# Side-chain changes in a nanobody against Pathogenicity locus

The target was the Pathogenicity locus protein from Bacillales, possibly a single domain of it.

Target sequence: MLRKQKVKLAAIASFQTHDLARVLGCTEERAKLLIALAQFQTIPSAGPDLAKHVIDLGVYSLAELKGKDPAELFDQLERLYGFRIDPCVEDGIRLMVHHAETPCSGKRWWDFTEERKWYRQKHGYPDTRPER

Starting nanobody, numbered sequentially along the chain: EVQLVESGGGVVQPGGSLRLSCAASGFAVSNMFMYWYRQAAGIERELIASINPIGLTFYVDSVKGRFTISRDNSENTMYLQMNSLRAEDTGLYYCTARRIILRPGILHETLDYWGQGTLVTVSS

The two are predicted to dock like this:
């Protein structure tokens, strides 16, 4: 049940890194990762794949996303992977930045699809974009 | 000091298989973006596969379904399993690793490490 899963995520997300590492018997690095994965997935419509993408950008908290340009973040992610990824991932990054700036907005990642399409029609992608 | 050493290249007939290894020292493979590139004679290196720290994998279309990138954290080694090899797979195969250098306000700087390469020849 989705509510039961969100309660578990919220509990993990509220740990301090040191405390979770002690409870689980894992490294602090592992605990930090688990907390970040949980925190990102408490956002409505943000699933595990989006959370993994955000962590691959080196981002472990929502505070780090404040004031960031989601189009730049998406372009950096494609450069790090070396491959094009589903454009909906940018919609998810737009959600994550928005949520960092305006919590409890009720937005979902698909609410950003039109904004992303308009932006990319107007501004395109960088010349460094992976070919595939 | 960081080193990447490729092995497992050789001569194989079309349709055959090889497994390439990329042994790492000086860092944990689990913490890095890691890649396989290949270079055919007279052509620029091309990225063919990648694996990120969280385990997501990517492949170019020409190898998708035939090649599998993986890593073994206990051996600190990345692998490329290559099946159904074709003549156009012939080339020098490099492993690389990339680390993000975090700076205030950006995630843009990276440090890249390269192996020396291992030769794969697919011929009848």

All structures and binding effects here were predicted, not measured, and may be mistaken.

## I to T at position 54

I to T at position 54, in CDR2, was evaluated against the starting design, and the predicted effect on binding was favorable. I54 had rested against target L33, K52, I55 and D56. Threonine gave up L33, kept the others, and hydrogen-bonded to target D56 through both its side chain and its backbone. A small hydroxyl-bearing residue probably suited the neighboring carboxylate better than a hydrocarbon did. This design became the current lead.

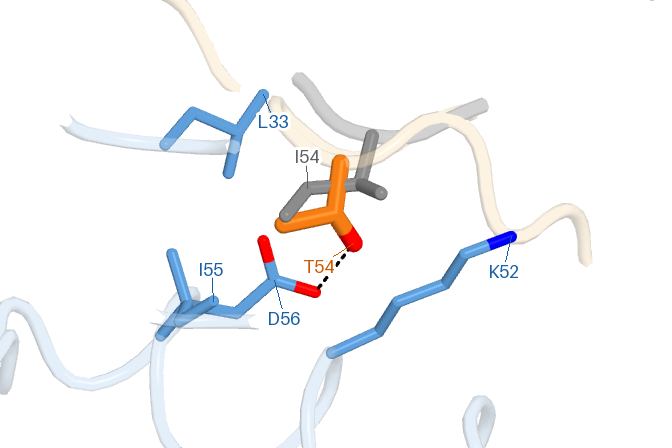
I to T at position 54, with the old side chain in gray, the new one in orange, and target L33, K52, I55 and D56 in blue. These views use one predicted model apiece and draw its polar contacts as dashes; the text follows the consensus of the predictions, so the two can differ.

## Y to W at position 59

Going by the prediction, Y to W at position 59 was a non-event for binding. Tyrosine at this CDR2 position only grazed target F83, and tryptophan did the same, so the larger ring apparently found no extra surface to cover. The current lead kept Y59.

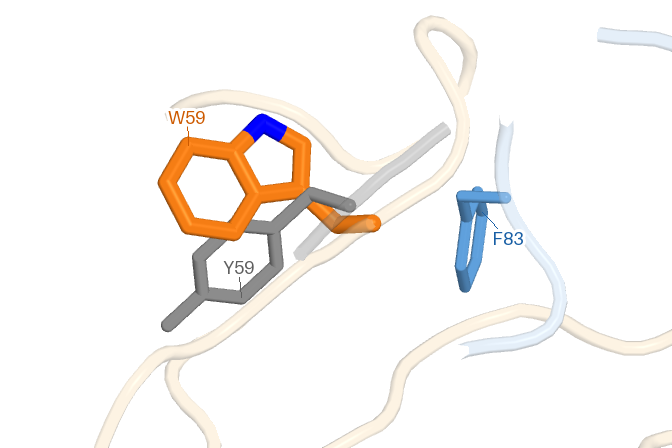
Y to W at position 59, beside target F83.

## F to H at position 58

With F to H introduced at position 58, the predicted affinity fell sharply. F58, in CDR2, had lain against a hydrophobic patch formed by target Y81, F83 and I85. Histidine made no lasting contact, and the nanobody shifted on the target. The smaller, more polar ring may have held the patch less securely in this design, although the shift made it hard to blame local chemistry alone. The change was dropped.

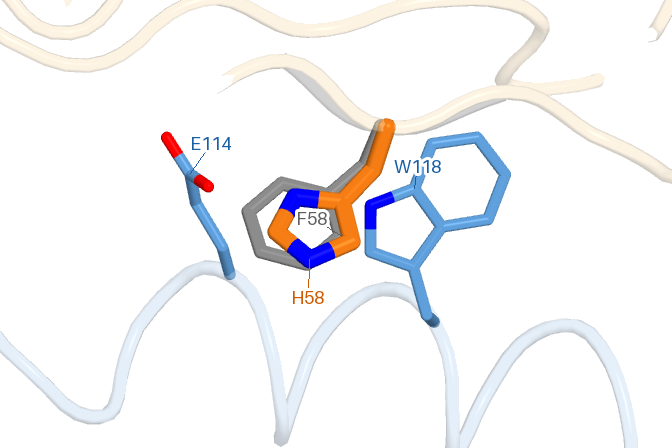
F to H at position 58, with the earlier binder overlaid on the new pose and target E114 and W118 drawn.

## N to T at position 31

The design with N to T at position 31 had higher predicted affinity than the current lead. N31, in CDR1, had only brushed target E29, and threonine had no consistent partner on the target. Elsewhere, binder N52 lost hydrogen bonds to target D56 and Y81. These contacts did not explain the improvement. The design became the current lead, carrying T31 and T54.

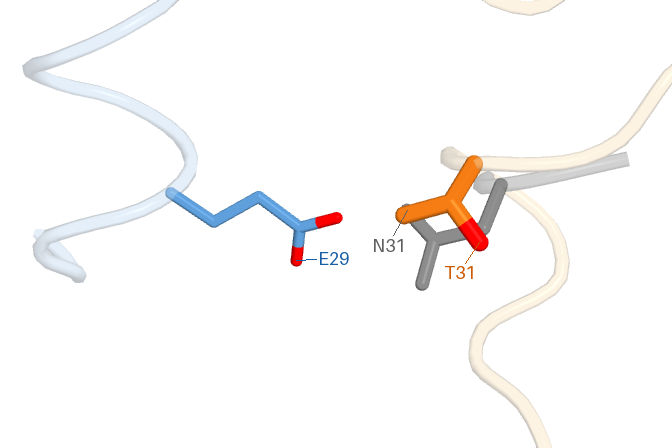
N to T at position 31, near target E29.

## F to H at position 58, with T31 present

After F to H at position 58 was made in the new lead, the modelled complex stayed about as strong as before. Histidine remained against target Y81 and F83 but lost I85, while binder L56 picked up target H53. Only position 31 distinguished this design from the earlier one with H58, so the predicted cost of the change depended on the surrounding sequence. The current lead retained F58.

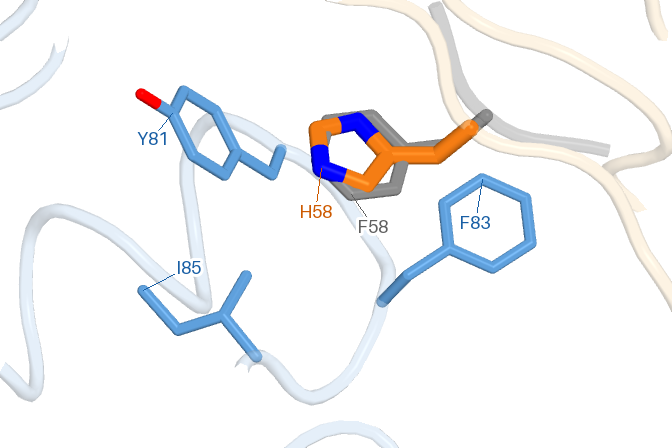
F to H at position 58, with target Y81, F83 and I85.

## N to S at position 52, F to H at position 58 and H to P at position 108

N to S at position 52, F to H at position 58 and H to P at position 108 were evaluated together, and the computed verdict on binding was favorable. N52 had leaned on target D56 and Y81, whereas serine hydrogen-bonded to D56 while staying against Y81. H58 covered target Y81, F83 and I85, as phenylalanine had. In CDR3, H108 had touched target L57 and Q76, with hydrogen bonds to the L57 backbone and to Q76; proline kept only the packing against Q76. Binder L56 also gained contact with target H53.

Serine may have offered a better-placed donor to the aspartate, and proline may have stiffened the loop. H58 alone had just been neutral, but the gain could not be assigned to any single change. All three were carried into the current lead.

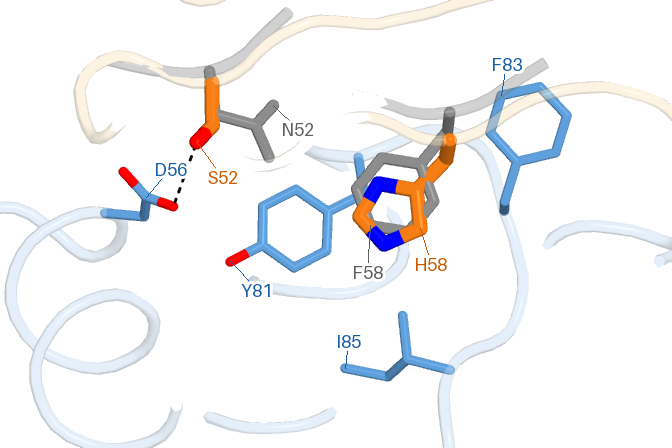
F to H at position 58 and N to S at position 52, with target D56, Y81, F83 and I85.

## L to N at position 56

As modelled, L to N at position 56 made little difference to binding. Leucine at this CDR2 position had packed against target K52 and H53. Asparagine instead hydrogen-bonded to target D56 and Y81 and rested against Y81. The new polar contacts plausibly just paid for the lost packing and for stripping water from the amide. L56 stayed in the current lead.

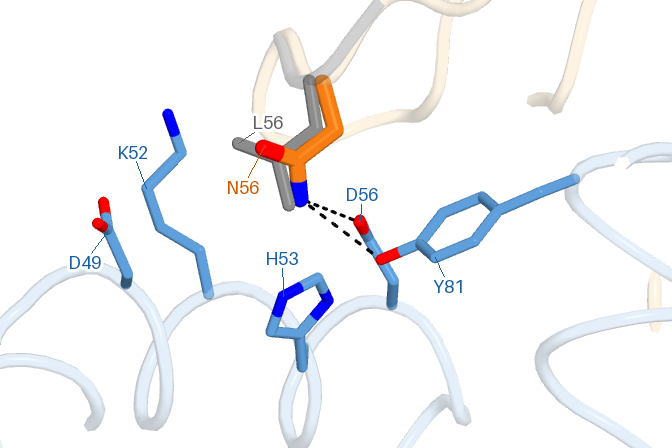
L to N at position 56, among target D49, K52, H53, D56 and Y81.

## L to R at position 107

With L to R introduced at position 107, the expected affinity held steady. L107, in CDR3, had made only glancing contact with target Q76, and arginine found no regular partner. The position seemed too peripheral for the added charge to matter, and the change was not kept.

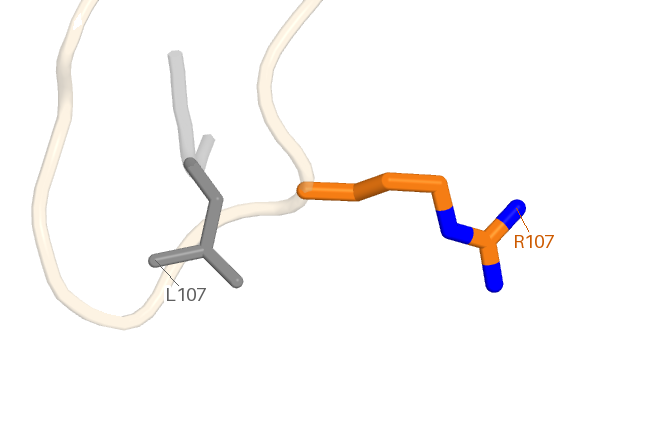
L to R at position 107, with the earlier binder overlaid on the new pose and no target residue near enough to draw.

## L to F at position 102

The design with L to F at position 102 roughly matched the current lead in predicted affinity. Leucine in this part of CDR3 had touched target G58, and phenylalanine reached target L57 and L80 as well. The wider footprint brought no clear benefit, a reminder that touching more residues need not improve a design. The current lead kept L102.

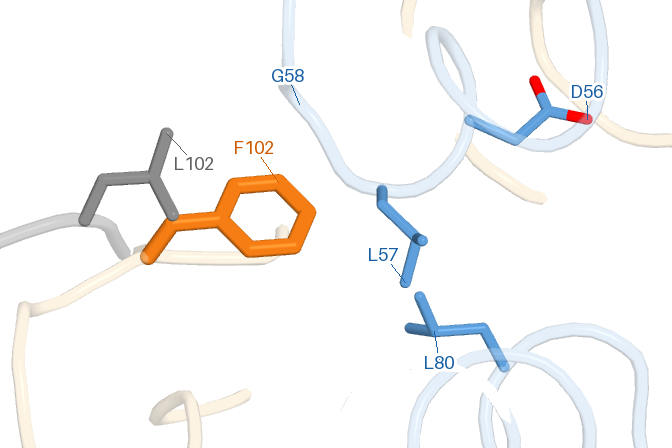
L to F at position 102, with target D56, L57, G58 and L80.

## S to R at position 52

Owing to S to R at position 52, the predicted complex weakened greatly. S52 had hydrogen-bonded to target D56 and sat against Y81. With arginine, the nanobody could not be placed reliably on the target, so no new contacts could be read. A positive charge beside an aspartate might look attractive, but a site that had accommodated serine and asparagine probably lacked room for so long a side chain. The change was discarded.

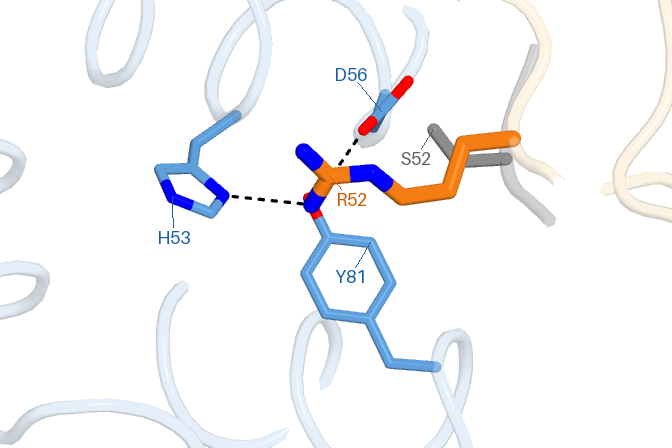
S to R at position 52, with target H53, D56 and Y81.

## S to K at position 52

S to K at position 52 was assessed for its effect on binding, and the prediction was strongly unfavorable. Where serine had engaged target D56 and Y81, lysine left the whole binding arrangement uncertain. Lysine is slimmer than arginine but also long and positive, so crowding or a poorly accommodated charge could have explained both results. S52 remained.

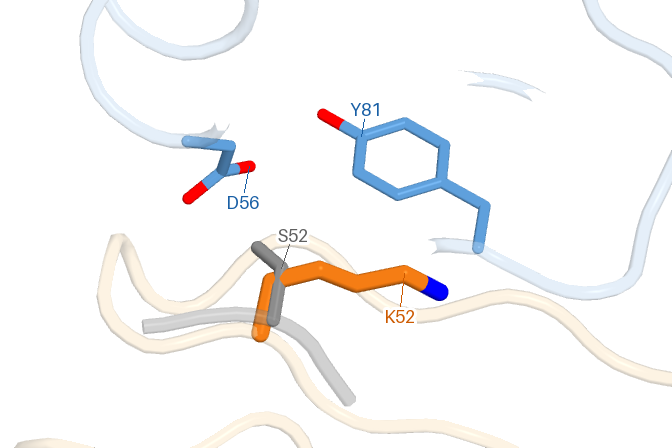
S to K at position 52, with target D56 and Y81.

## F to G at position 33

On the computed evidence, F to G at position 33 was a loss for binding. The F33 ring, in CDR1, had spanned target D56, L80 and Y81, whereas glycine scarcely reached L80. Removing the side chain probably left a gap in the interface and may also have loosened the loop. The current lead kept F33.

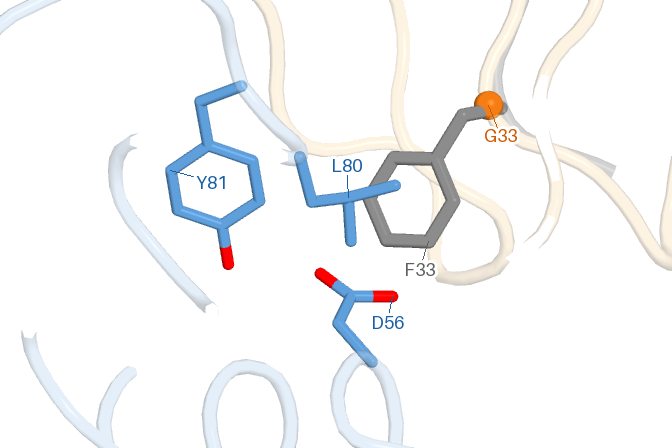
F to G at position 33, with target D56, L80 and Y81.

## T to K at position 54

Once T to K was introduced at position 54, the modelled affinity dropped steeply. Threonine had fitted against target K52, I55 and D56 and hydrogen-bonded to D56. Lysine held no stable contact, the nanobody moved, and binder R98 lost its hydrogen bond to the backbone of target R79. Both isoleucine and threonine are compact and branched, so lysine may have been too long, and target K52 may have repelled it. T54 was retained.

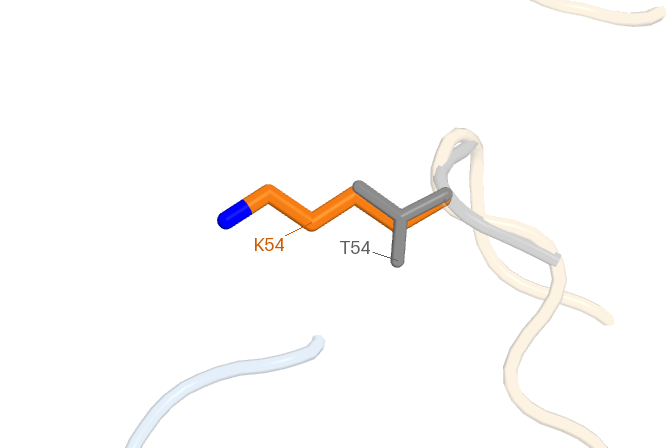
T to K at position 54, with the earlier binder overlaid on the new pose and no target residue within drawing distance.

## H to F at position 58

The design with H to F at position 58 was about level with the current lead in predicted affinity. The restored phenylalanine lay against target Y81, F83 and I85, just as histidine had. Either ring apparently served in this setting, which suggested that the earlier three-change gain came from S52, P108 or both. The current lead kept H58.

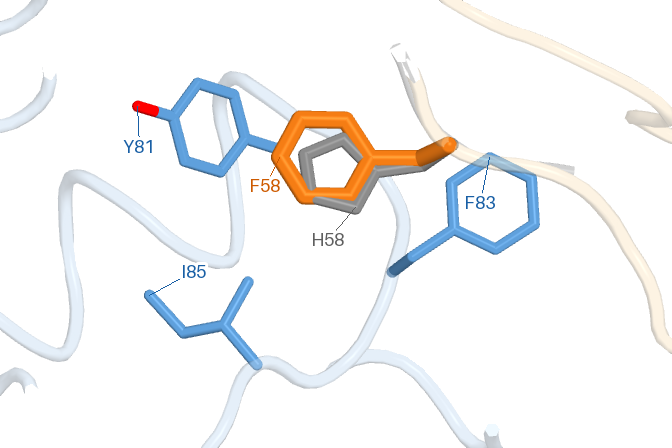
H to F at position 58, with target Y81, F83 and I85.

## Y to H at position 59

Following Y to H at position 59, the computed strength of the complex was much the same. Histidine, like tyrosine, only skimmed target F83. Binder S50 gained contact with F83, while binder R98 lost its hydrogen bond to the target R79 backbone and binder P108 came away from target Q76. Together with the tryptophan result, this suggested that the choice of ring at position 59 mattered little. The change was not carried forward.

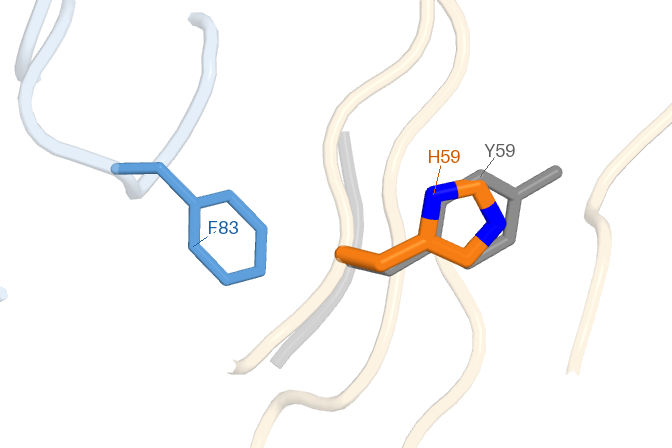
Y to H at position 59, beside target F83.

## Y to Q at position 35

Y to Q at position 35 was evaluated, and the predicted effect on binding was unfavorable. Glutamine preserved the hydrogen bond from this CDR1 position to the backbone of target L80, and binder S50 gained contact with target F83. The contacts therefore did not account for the loss. Possibly the rigid tyrosine ring positioned its donor, or supported its neighbors, better than a flexible amide could. Y35 stayed.

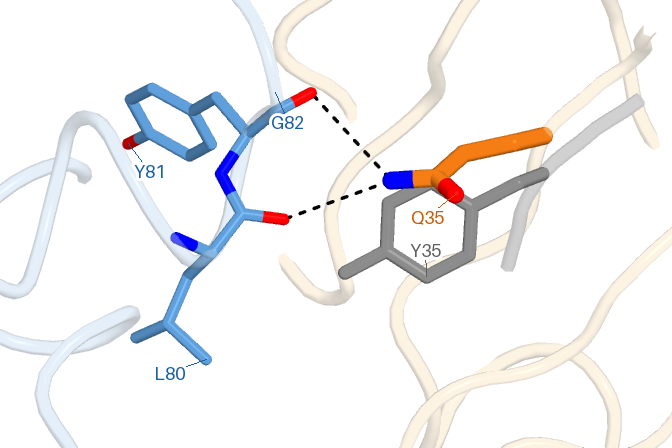
Y to Q at position 35, with target L80, Y81 and G82.

## S to Q at position 50, S to Y at position 52 and H to V at position 58

Judging from the prediction, S to Q at position 50, S to Y at position 52 and H to V at position 58 were together a large loss for binding. In the current lead, S50 had hydrogen-bonded to the backbone of target Y81, S52 had bonded to target D56, and H58 had covered target Y81, F83 and I85. The new design gave no trustworthy arrangement to compare. Enlarging both serines may have crowded the interface while valine removed a flat packing surface, but the effects could not be separated. None of the changes was kept.

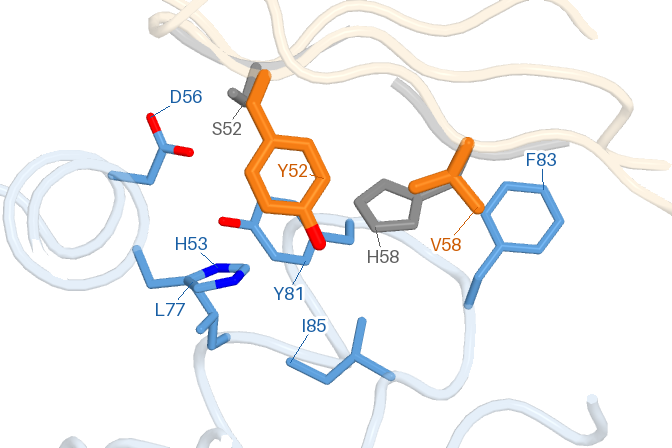
S to Y at position 52 and H to V at position 58, overlaid on the earlier design's pose, with target H53, D56, L77, Y81, F83 and I85.

## F to K at position 33

With F to K introduced at position 33, the predicted affinity fell a long way. Lysine still lay against target L80 but lost the ring's contacts with D56 and Y81, and binder R98 no longer bonded to the target R79 backbone. No salt bridge to target D56 appeared. As with glycine, the likely problem was the missing broad hydrophobic face, here perhaps compounded by burying a charge. The current lead was unchanged.

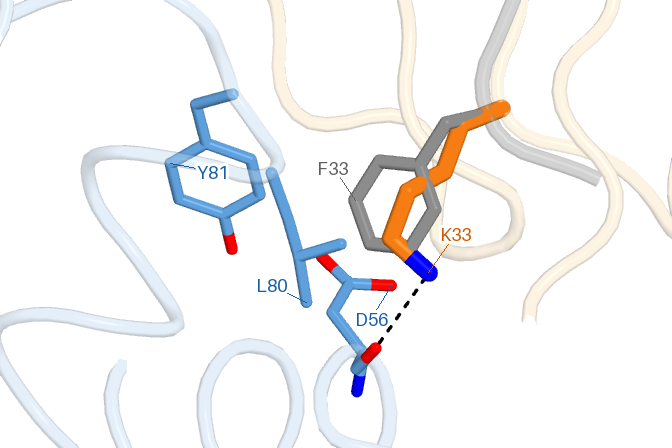
F to K at position 33, with target D56, L80 and Y81.

## The combined changes at positions 31, 52, 54, 58 and 108

The best design carried N to T at position 31, N to S at position 52, I to T at position 54, F to H at position 58 and H to P at position 108. It was predicted to bind far better than the starting nanobody, and its interface was modelled with confidence.

Final sequence: EVQLVESGGGVVQPGGSLRLSCAASGFAVSTMFMYWYRQAAGIERELIASISPTGLTHYVDSVKGRFTISRDNSENTMYLQMNSLRAEDTGLYYCTARRIILRPGILPETLDYWGQGTLVTVSS

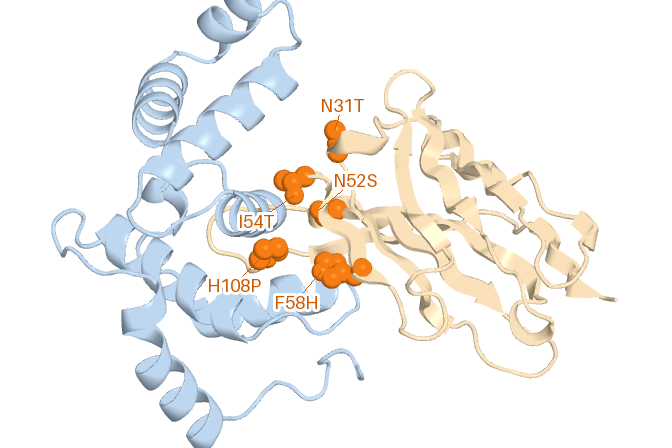
The whole final complex, with the target in pale blue, the binder in pale orange and the side chains that differ from the start as orange spheres.

## What the predictions favored against this target

Around target D56, the predictions favored small hydrogen-bond donors: threonine at binder position 54 and serine at 52, although only the threonine's benefit was shown on its own. Across target L80, Y81, F83 and I85 they favored rings, with phenylalanine at binder position 33, tyrosine at 35, and phenylalanine or histidine at 58. Histidine's success there depended on the rest of the sequence.

Binder Y35, S50 and R98 hydrogen-bonded to the target backbone at L80, Y81 and R79, respectively. Binder L47 packed against target G82 and F83, and binder I100 against target L80. Positions 47, 50, 98 and 100 were never varied alone, so their preferences remained open. Positions 56, 59, 102 and 107 tolerated the changes tried without a clear gain. T31 helped for reasons the contacts did not reveal, and the contribution of P108 was not isolated.

The predictions argued against removing the ring at binder position 33 or 35, and strongly against long, positive side chains at 33, 52 or 54. Despite its negative charge, target D56 was best matched by compact, neutral, polar residues with aromatic packing beside them.